Q: Which surface of the target does this binder cover?

A: The binder, a nanobody, covers a mostly helical surface on an ArdB family antirestriction protein from Yersinia, where hydrophobic and acidic side chains lie close together. All structures and binding changes described here are computed predictions, not experimental observations.

Q: The target sequence is: MTNLANNIQTASTVTAIKVPNYQRMDIFPLLFGARHIKGEALIYGHMRKFCTAYNGGHWVIFRLSNGGAYLRPDMETARMGVTSNYFDAEISGDAAGIIVTLYALNVLMWEASGNDNEVLLQRLTNNYDWLKDYASEHSERGFIYRAID

The starting nanobody is: QVQLQESGGGLVQAGGSLRLSCAASGRTLSNYAAGWFRKAPGKEREFVAAISRSGGTTYYADSVKGRFAFSRDNAKNTVYLQMNSLKPEDTAVYYCVASVPMRLRDFEESKVKYWGQGTQVTVSS

Here is the predicted structure of the unmutated complex.
Amino acid sequence: MTNLANNIQTASTVTAIKVPNYQRMDIFPLLFGARHIKGEALIYGHMRKFCTAYNGGHWVIFRLSNGGAYLRPDMETARMGVTSNYFDAEISGDAAGIIVTLYALNVLMWEASGNDNEVLLQRLTNNYDWLKDYASEHSERGFIYRAID
Amino acid sequence: QVQLQESGGGLVQAGGSLRLSCAASGRTLSNYAAGWFRKAPGKEREFVAAISRSGGTTYYADSVKGRFAFSRDNAKNTVYLQMNSLKPEDTAVYYCVASVPMRLRDFEESKVKYWGQGTQVTVSS
Repeated sequence: MTNLANNIQTASTVTAIKVPNYQRMDIFPLLFGARHIKGEALIYGHMRKFCTAYNGGHWVIFRLSNGGAYLRPDMETARMGVTSNYFDAEISGDAAGIIVTLYALNVLMWEASGNDNEVLLQRLTNNYDWLKDYASEHSERGFIYRAID
Repeated sequence: QVQLQESGGGLVQAGGSLRLSCAASGRTLSNYAAGWFRKAPGKEREFVAAISRSGGTTYYADSVKGRFAFSRDNAKNTVYLQMNSLKPEDTAVYYCVASVPMRLRDFEESKVKYWGQGTQVTVSS
């Protein structure tokens, strides 16, 4: 993208595509590597921590055109609270999914660094950055960025 | 392993400027947030500044805000701390550090993964 020219459409816009159920097993290792079982559990755990109304259900997986991915709960909206960031707001389930996926990635990045697993750390870092890039153009970007700050 | 080496310390008059550099070797620094801590005689080690992996976000201790500027060049695997309007109170050994990305305002000594050797900055009155 040039710093002064506006194309008709930016080719760098990140899009999200729903992953069909038969491909779900491919996405978790892509997102979390060998730690995908813990990664998935961390997503659900953070959702329970941040949203008292959450009590389980089906999650939809989205693949991002830049290489990332995230999970979205089957909720139209969620009241999300992240006390340490002074965040408390009603947001979409999509934004909530982005937030908890970023938190799960960050926890695993700490684990990978602590174990000197640089290959896994690079994978997690790429996925974190790709999801943040998508979030930067999200209609709820202000809420997402406040929640993960 | 990331190995961090600081340079650019020295003696400077109050009101002067110094630029600290920290070069990383062994592994890529771009996977880590970077920071500076300092240790003055008779004081506990304290946080000075942090910068995000991309360099797009910085965070400073109140005592240095407006006087210090933190930047990074990931292509050179190097970070820089420009220190302006130096005061005798800035006299310390300055340590370059690297940590897994987190909220920069919560950049904590206990979570630092890699420490540099330190470089002495002395500000005379």

With residues numbered sequentially along each chain, how does the binder fare with Tyr32→Lys + Arg103→Pro + Tyr114→Asn?

A: Tyr32 touches target Glu118 and Leu121, Arg103 hydrogen-bonds to target Asn85 and the Asp149 backbone, and Tyr114 grazes target Asp116. The candidate scores below the parent sequence, meaning the best design so far. It has no reliable docked position, and no single edit can be blamed.

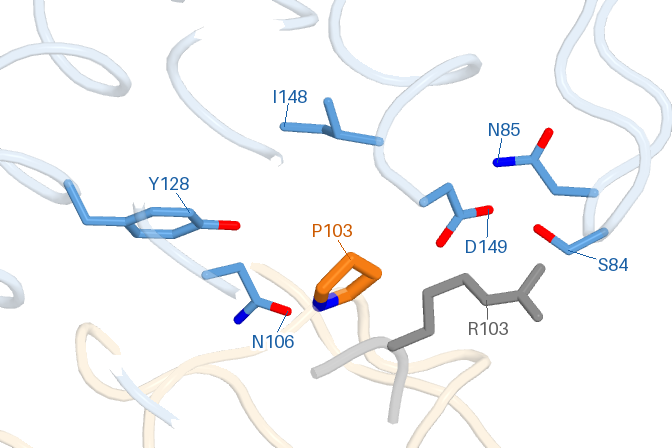
Binder Arg103→Pro near target Asn85 and Asp149, with the old side chain gray, the new one orange and target residues blue. Only one of the repeated predictions is pictured each time, with dashes for its possible hydrogen bonds; only those that persist from model to model count as bonds in the text.

Q: What about Asn31→Arg + Arg53→Tyr?

A: Asn31, in the CDR1 loop, rests on target Leu121 and hydrogen-bonds to Gln122. Arg53, in CDR2, lies against target Thr125 and forms a salt bridge with Asp129. The pair scores below the parent sequence. Its placement is uncertain, though losing that bridge may contribute.

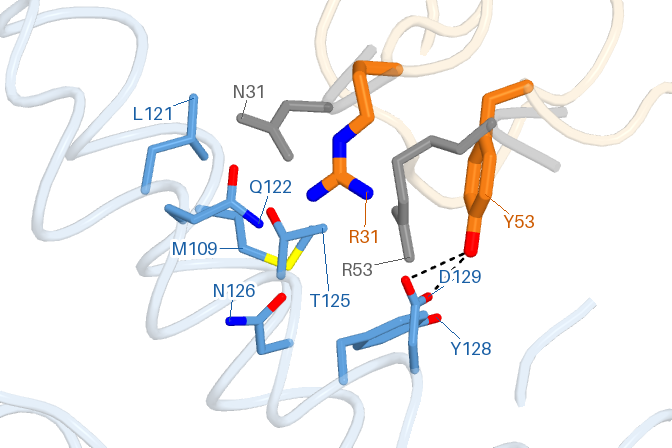
Binder Asn31→Arg + Arg53→Tyr beside target Leu121, Gln122, Thr125 and Asp129.

Q: And Tyr32→Gly + Lys111→Asp?

A: Tyr32 hydrogen-bonds to target Glu118 and covers Leu121, while Lys111, in CDR3, leans on target Trp110. This also scores below the parent sequence, with no dependable binding geometry. Removing a ring and adding negative charge near an acidic surface could each hurt.

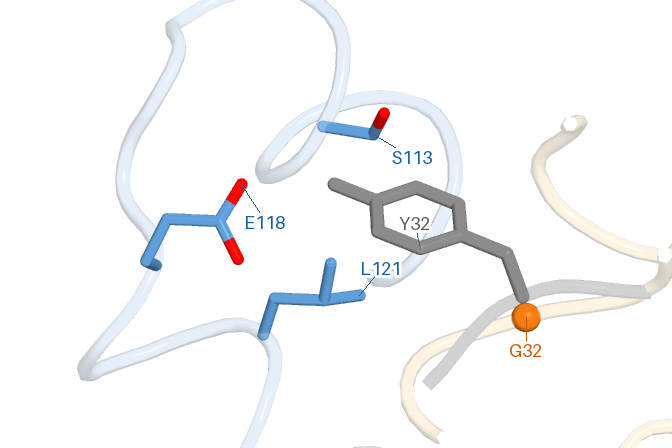
Binder Tyr32→Gly, laid onto the parent sequence's pose, near target Ser113, Glu118 and Leu121.

Q: What does Val100→Asn do?

A: Val100, in CDR3, sits against target Trp110. Asparagine scores below the parent sequence and cannot be placed confidently. A polar amide probably suits that aromatic neighbor less than a hydrocarbon does.

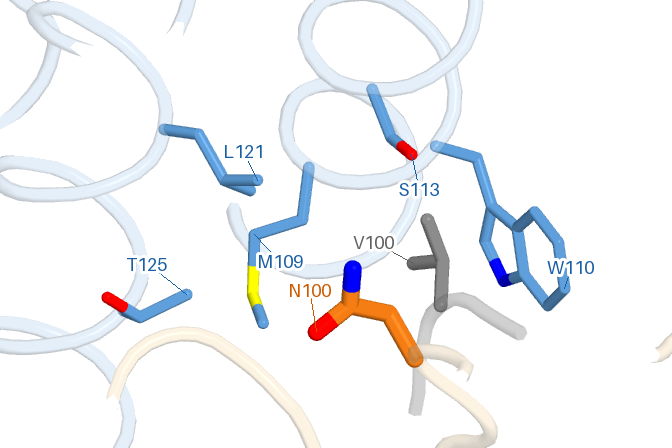
Binder Val100→Asn near target Met109, Trp110 and Leu121.

Q: How about Arg53→Ser?

A: Arg53 contacts target Thr125 and Asp129, and the edit scores below the parent sequence. The new contacts are unresolved, but short, neutral serine cannot form the salt bridge, which plausibly explains the drop.

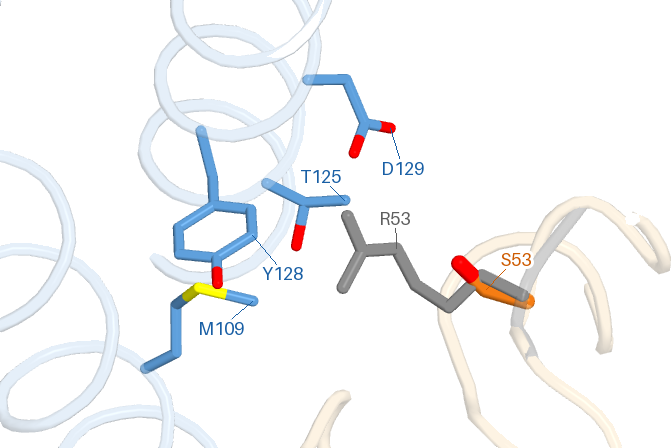
Binder Arg53→Ser, superposed on the parent sequence's pose, near target Thr125 and Asp129.

Q: And Tyr32→Phe + Arg53→Lys?

A: Tyr32 supplies a hydrogen bond to target Glu118, and Arg53 the bridge to target Asp129. Together the edits score below the parent sequence, without a trustworthy pose. Ring and charge survive, so the tyrosine hydroxyl, arginine's reach, or both may matter.

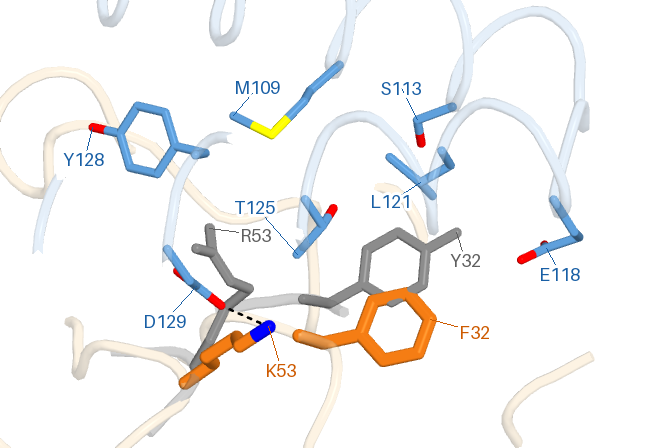
Binder Tyr32→Phe + Arg53→Lys with target Glu118, Leu121, Thr125 and Asp129.

Q: What happens with Arg103→Met?

A: Arg103, in CDR3, hydrogen-bonds to target Asn85 and the backbone of Asp149, the target's last residue. Methionine scores below the parent sequence, and its docking is uncertain. Perhaps it gives up those bonds without enough packing in return.

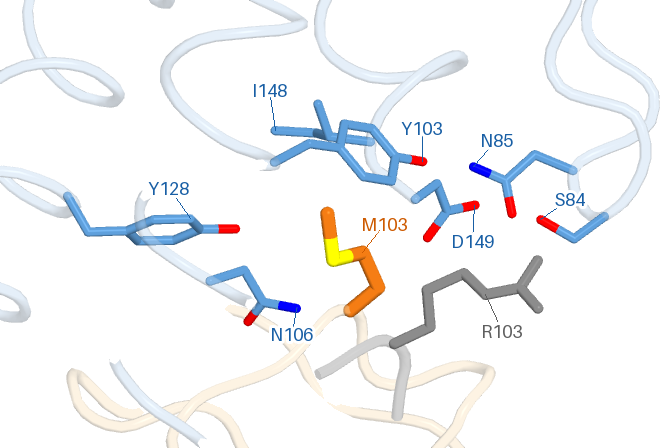
Binder Arg103→Met near target Asn85, Ile148 and Asp149.

Q: What about Lys113→Arg?

A: Binder Lys113, in CDR3, hydrogen-bonds to the backbone of target Ser113. The candidate scores far above the parent sequence, and the edit is carried forward. Arginine lies across target Trp110, Ser113 and Gly114, hydrogen-bonding to Ser113 and the Trp110 backbone. Its broad, flat tip likely fits this helix end better. Elsewhere, binder Asn31, Val100 and Tyr114 gain hydrogen bonds, while Lys111 leaves target Trp110.

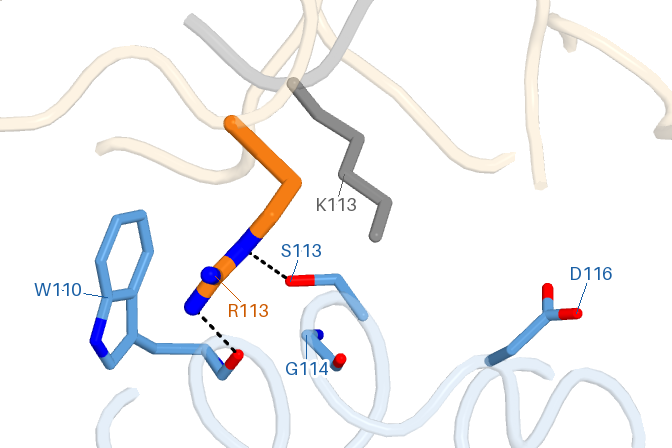
Binder Lys113→Arg beside target Trp110, Ser113 and Gly114.

Q: How does Arg103→Phe fare?

A: Arg103 now touches target Asn85, Ile148 and Asp149, hydrogen-bonding to Asn85. Phenylalanine scores far below the parent sequence. The ring meets target Lys132, Tyr145, Ile148 and Asp149, but binder Arg27 loses its bridge to target Asp116, and binder Met102 and Arg113 also lose contacts. The rigid ring may unsettle the wider interface.

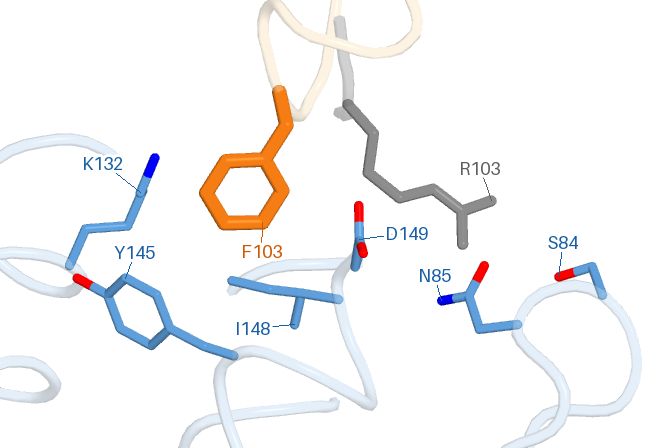
Binder Arg103→Phe among target Asn85, Lys132, Tyr145 and Ile148.

Q: And Val100→Leu + Arg113→Ile?

A: Val100 touches target Met109 and Trp110, with a backbone hydrogen bond to Asn106. Arg113 spans target Trp110, Ser113 and Gly114. The pair scores above the parent sequence, and both edits are kept. Leu100 adds packing against target Leu121 and a backbone bond to Trp110, while Ile113 retains only the Trp110 packing. Better hydrophobic coverage may outweigh arginine's lost hydrogen bonds, but neither edit is isolated.

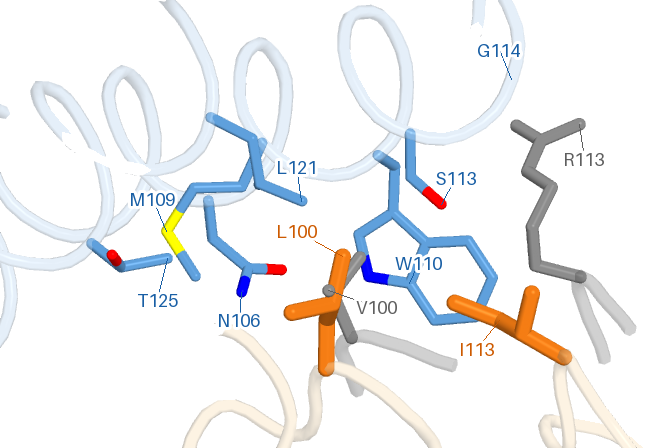
Binder Val100→Leu + Arg113→Ile around target Met109, Trp110 and Leu121.

Q: What comes of Thr28→Ser + Ser54→Arg + Arg103→Leu?

A: Thr28, in CDR1, hydrogen-bonds to target Glu118 through backbone and side chain. Ser54, in CDR2, has no consistent partner, and Arg103 lies on target Tyr145, Ile148 and Asp149. This candidate scores above the parent sequence and replaces it. Ser28 keeps the backbone bond, Arg54 forms salt bridges with target Asp129 and Asp133, and Leu103 preserves the packing while losing a hydrogen bond to target Tyr145. The new bridges are a plausible cause, though credit cannot be divided.

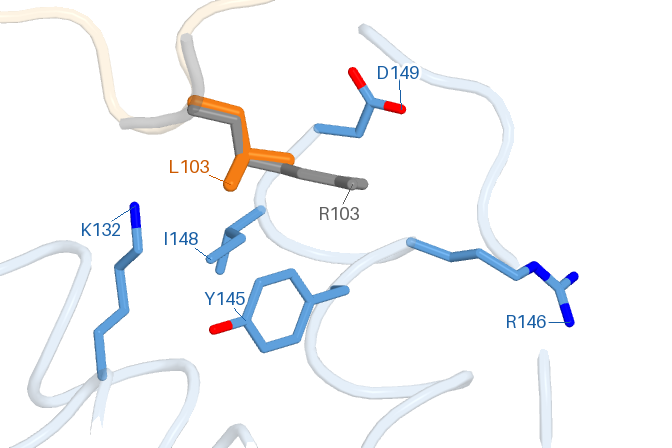
Binder Arg103→Leu beside target Tyr145, Ile148 and Asp149.

Q: What about Leu100→Arg?

A: Leu100 rests on target Met109 and Trp110, its backbone bonded to Asn106 and Trp110. Arginine scores far below the parent sequence. No convincing pose emerges, probably because this hydrophobic patch accommodates a long, charged side chain poorly.

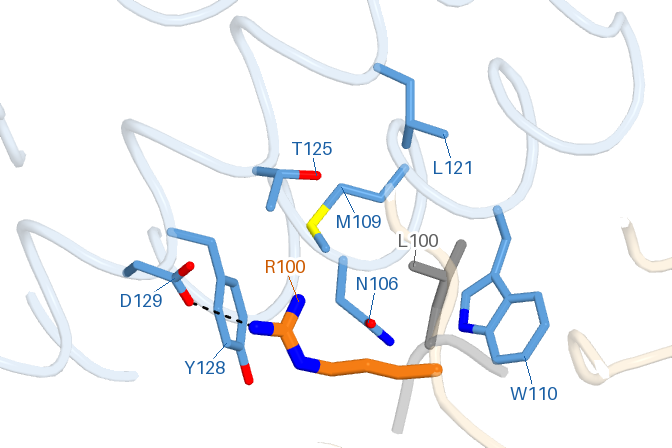
Binder Leu100→Arg near target Asn106, Met109 and Trp110.

Q: And Asp106→Ser?

A: Binder Asp106, in CDR3, touches target Asp149, putting like charges close together. The edit scores far below the parent sequence. Serine hydrogen-bonds to Asp149 and binder Arg53 gains contacts, but binder Gln1, Ser28 and Tyr32 lose hydrogen bonds. The local chemistry does not explain the drop, although those distant losses might.

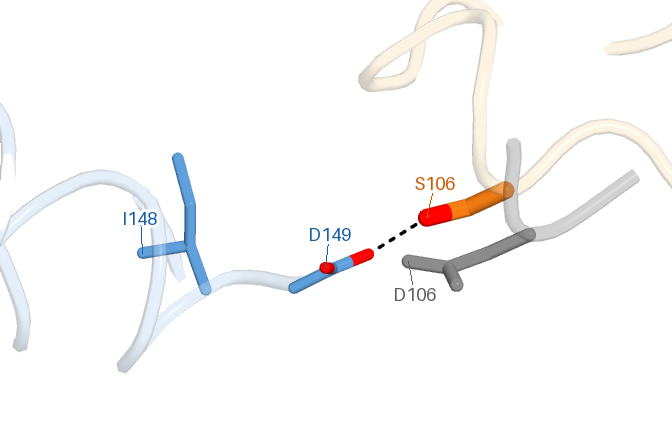
Binder Asp106→Ser beside target Ile148 and Asp149.

Q: How does Asn31→His do?

A: Asn31 touches target Leu121 and hydrogen-bonds to Gln122 and Thr125. Histidine scores about level with the parent sequence and is not adopted. It keeps the Leu121 and Gln122 contacts and exchanges the Thr125 bond for one to target Glu118, apparently an even trade.

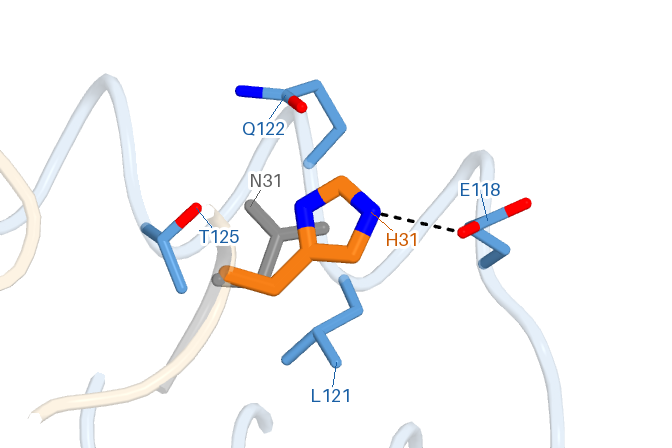
Binder Asn31→His with target Glu118, Leu121, Gln122 and Thr125.

Q: What about Arg54→Ser + Leu100→Val + Lys111→Ser?

A: Arg54 pairs with target Asp129 and Asp133, Leu100 covers target Met109 and Trp110, and Lys111 also touches Trp110. The combination scores far below the parent sequence. Val100 and Ser111 keep the same partners, but Ser54 has none, and the binder shifts, losing bonds to target Asp116 and Lys132. The missing Arg54 bridges are a likely factor, though the other edits may contribute.

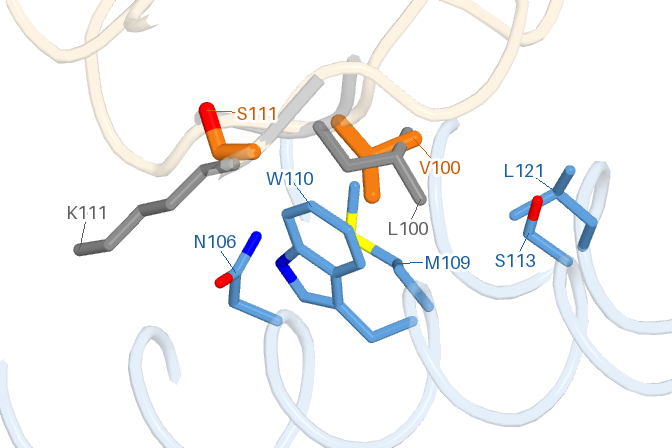
Binder Leu100→Val + Lys111→Ser near target Asn106, Met109 and Trp110.

Q: And Arg27→Lys?

A: Arg27, in CDR1, forms salt bridges with target Asp116 and Glu118. The candidate scores about the same as the parent sequence, which stays. Lysine merely rests against Glu118, suggesting that these bridges add little to predicted binding.

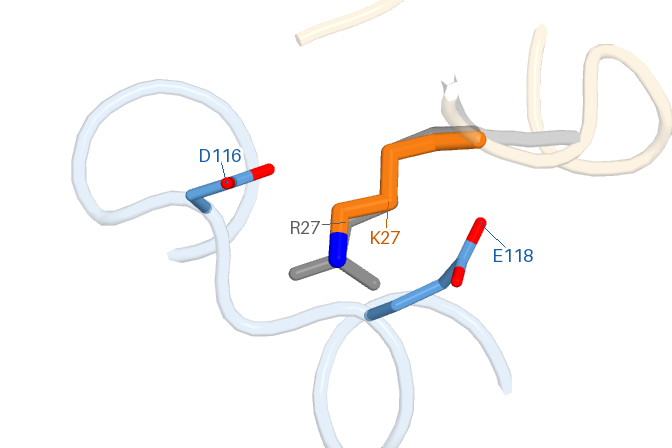
Binder Arg27→Lys beside target Asp116 and Glu118.

Q: Which design is best overall?

A: It carries Thr28→Ser + Ser54→Arg + Val100→Leu + Arg103→Leu + Lys113→Ile, reaching isoleucine by way of arginine. It scores far above the starting design, with a confidently predicted interface.

Its sequence is: QVQLQESGGGLVQAGGSLRLSCAASGRSLSNYAAGWFRKAPGKEREFVAAISRRGGTTYYADSVKGRFAFSRDNAKNTVYLQMNSLKPEDTAVYYCVASLPMLLRDFEESKVIYWGQGTQVTVSS

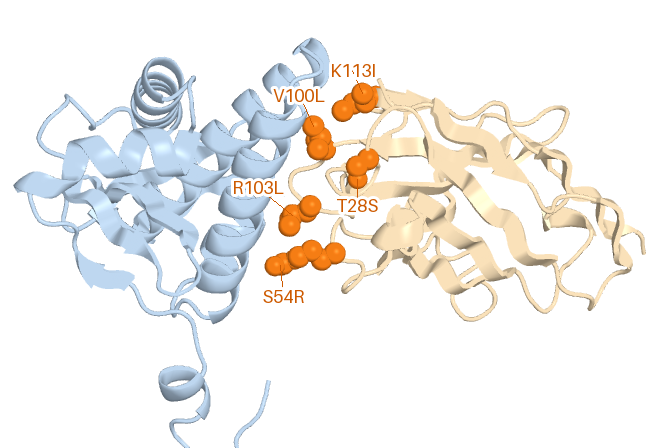
The whole final complex, with the target pale blue, the binder pale orange and side chains that differ from the start as orange spheres.

Q: What does this target want from a binder?

A: The predictions favor a hydrophobic CDR3 flanked by charged and polar contacts. Binder Leu100 and Ile113 cover the patch around target Trp110, where arginine at binder position 113 also fits. Binder Met102 nestles among target Leu102, Tyr103, Tyr128 and Ile148, though no edit tests it, and binder Leu103 lies along target Tyr145, Ile148 and Asp149.

In CDR2, they favor arginines at 53 and 54, facing the acidic patch of target Asp129 and Asp133. In CDR1, they favor keeping Tyr32, although it is only ever changed alongside other positions, and they tolerate histidine at 31 or lysine at 27.

They disfavor asparagine or arginine at binder position 100, serine at 53, and methionine or phenylalanine at 103, where hydrophobicity alone appears insufficient. They also disfavor serine in place of binder Asp106, so an apparent charge clash is best judged against the whole interface.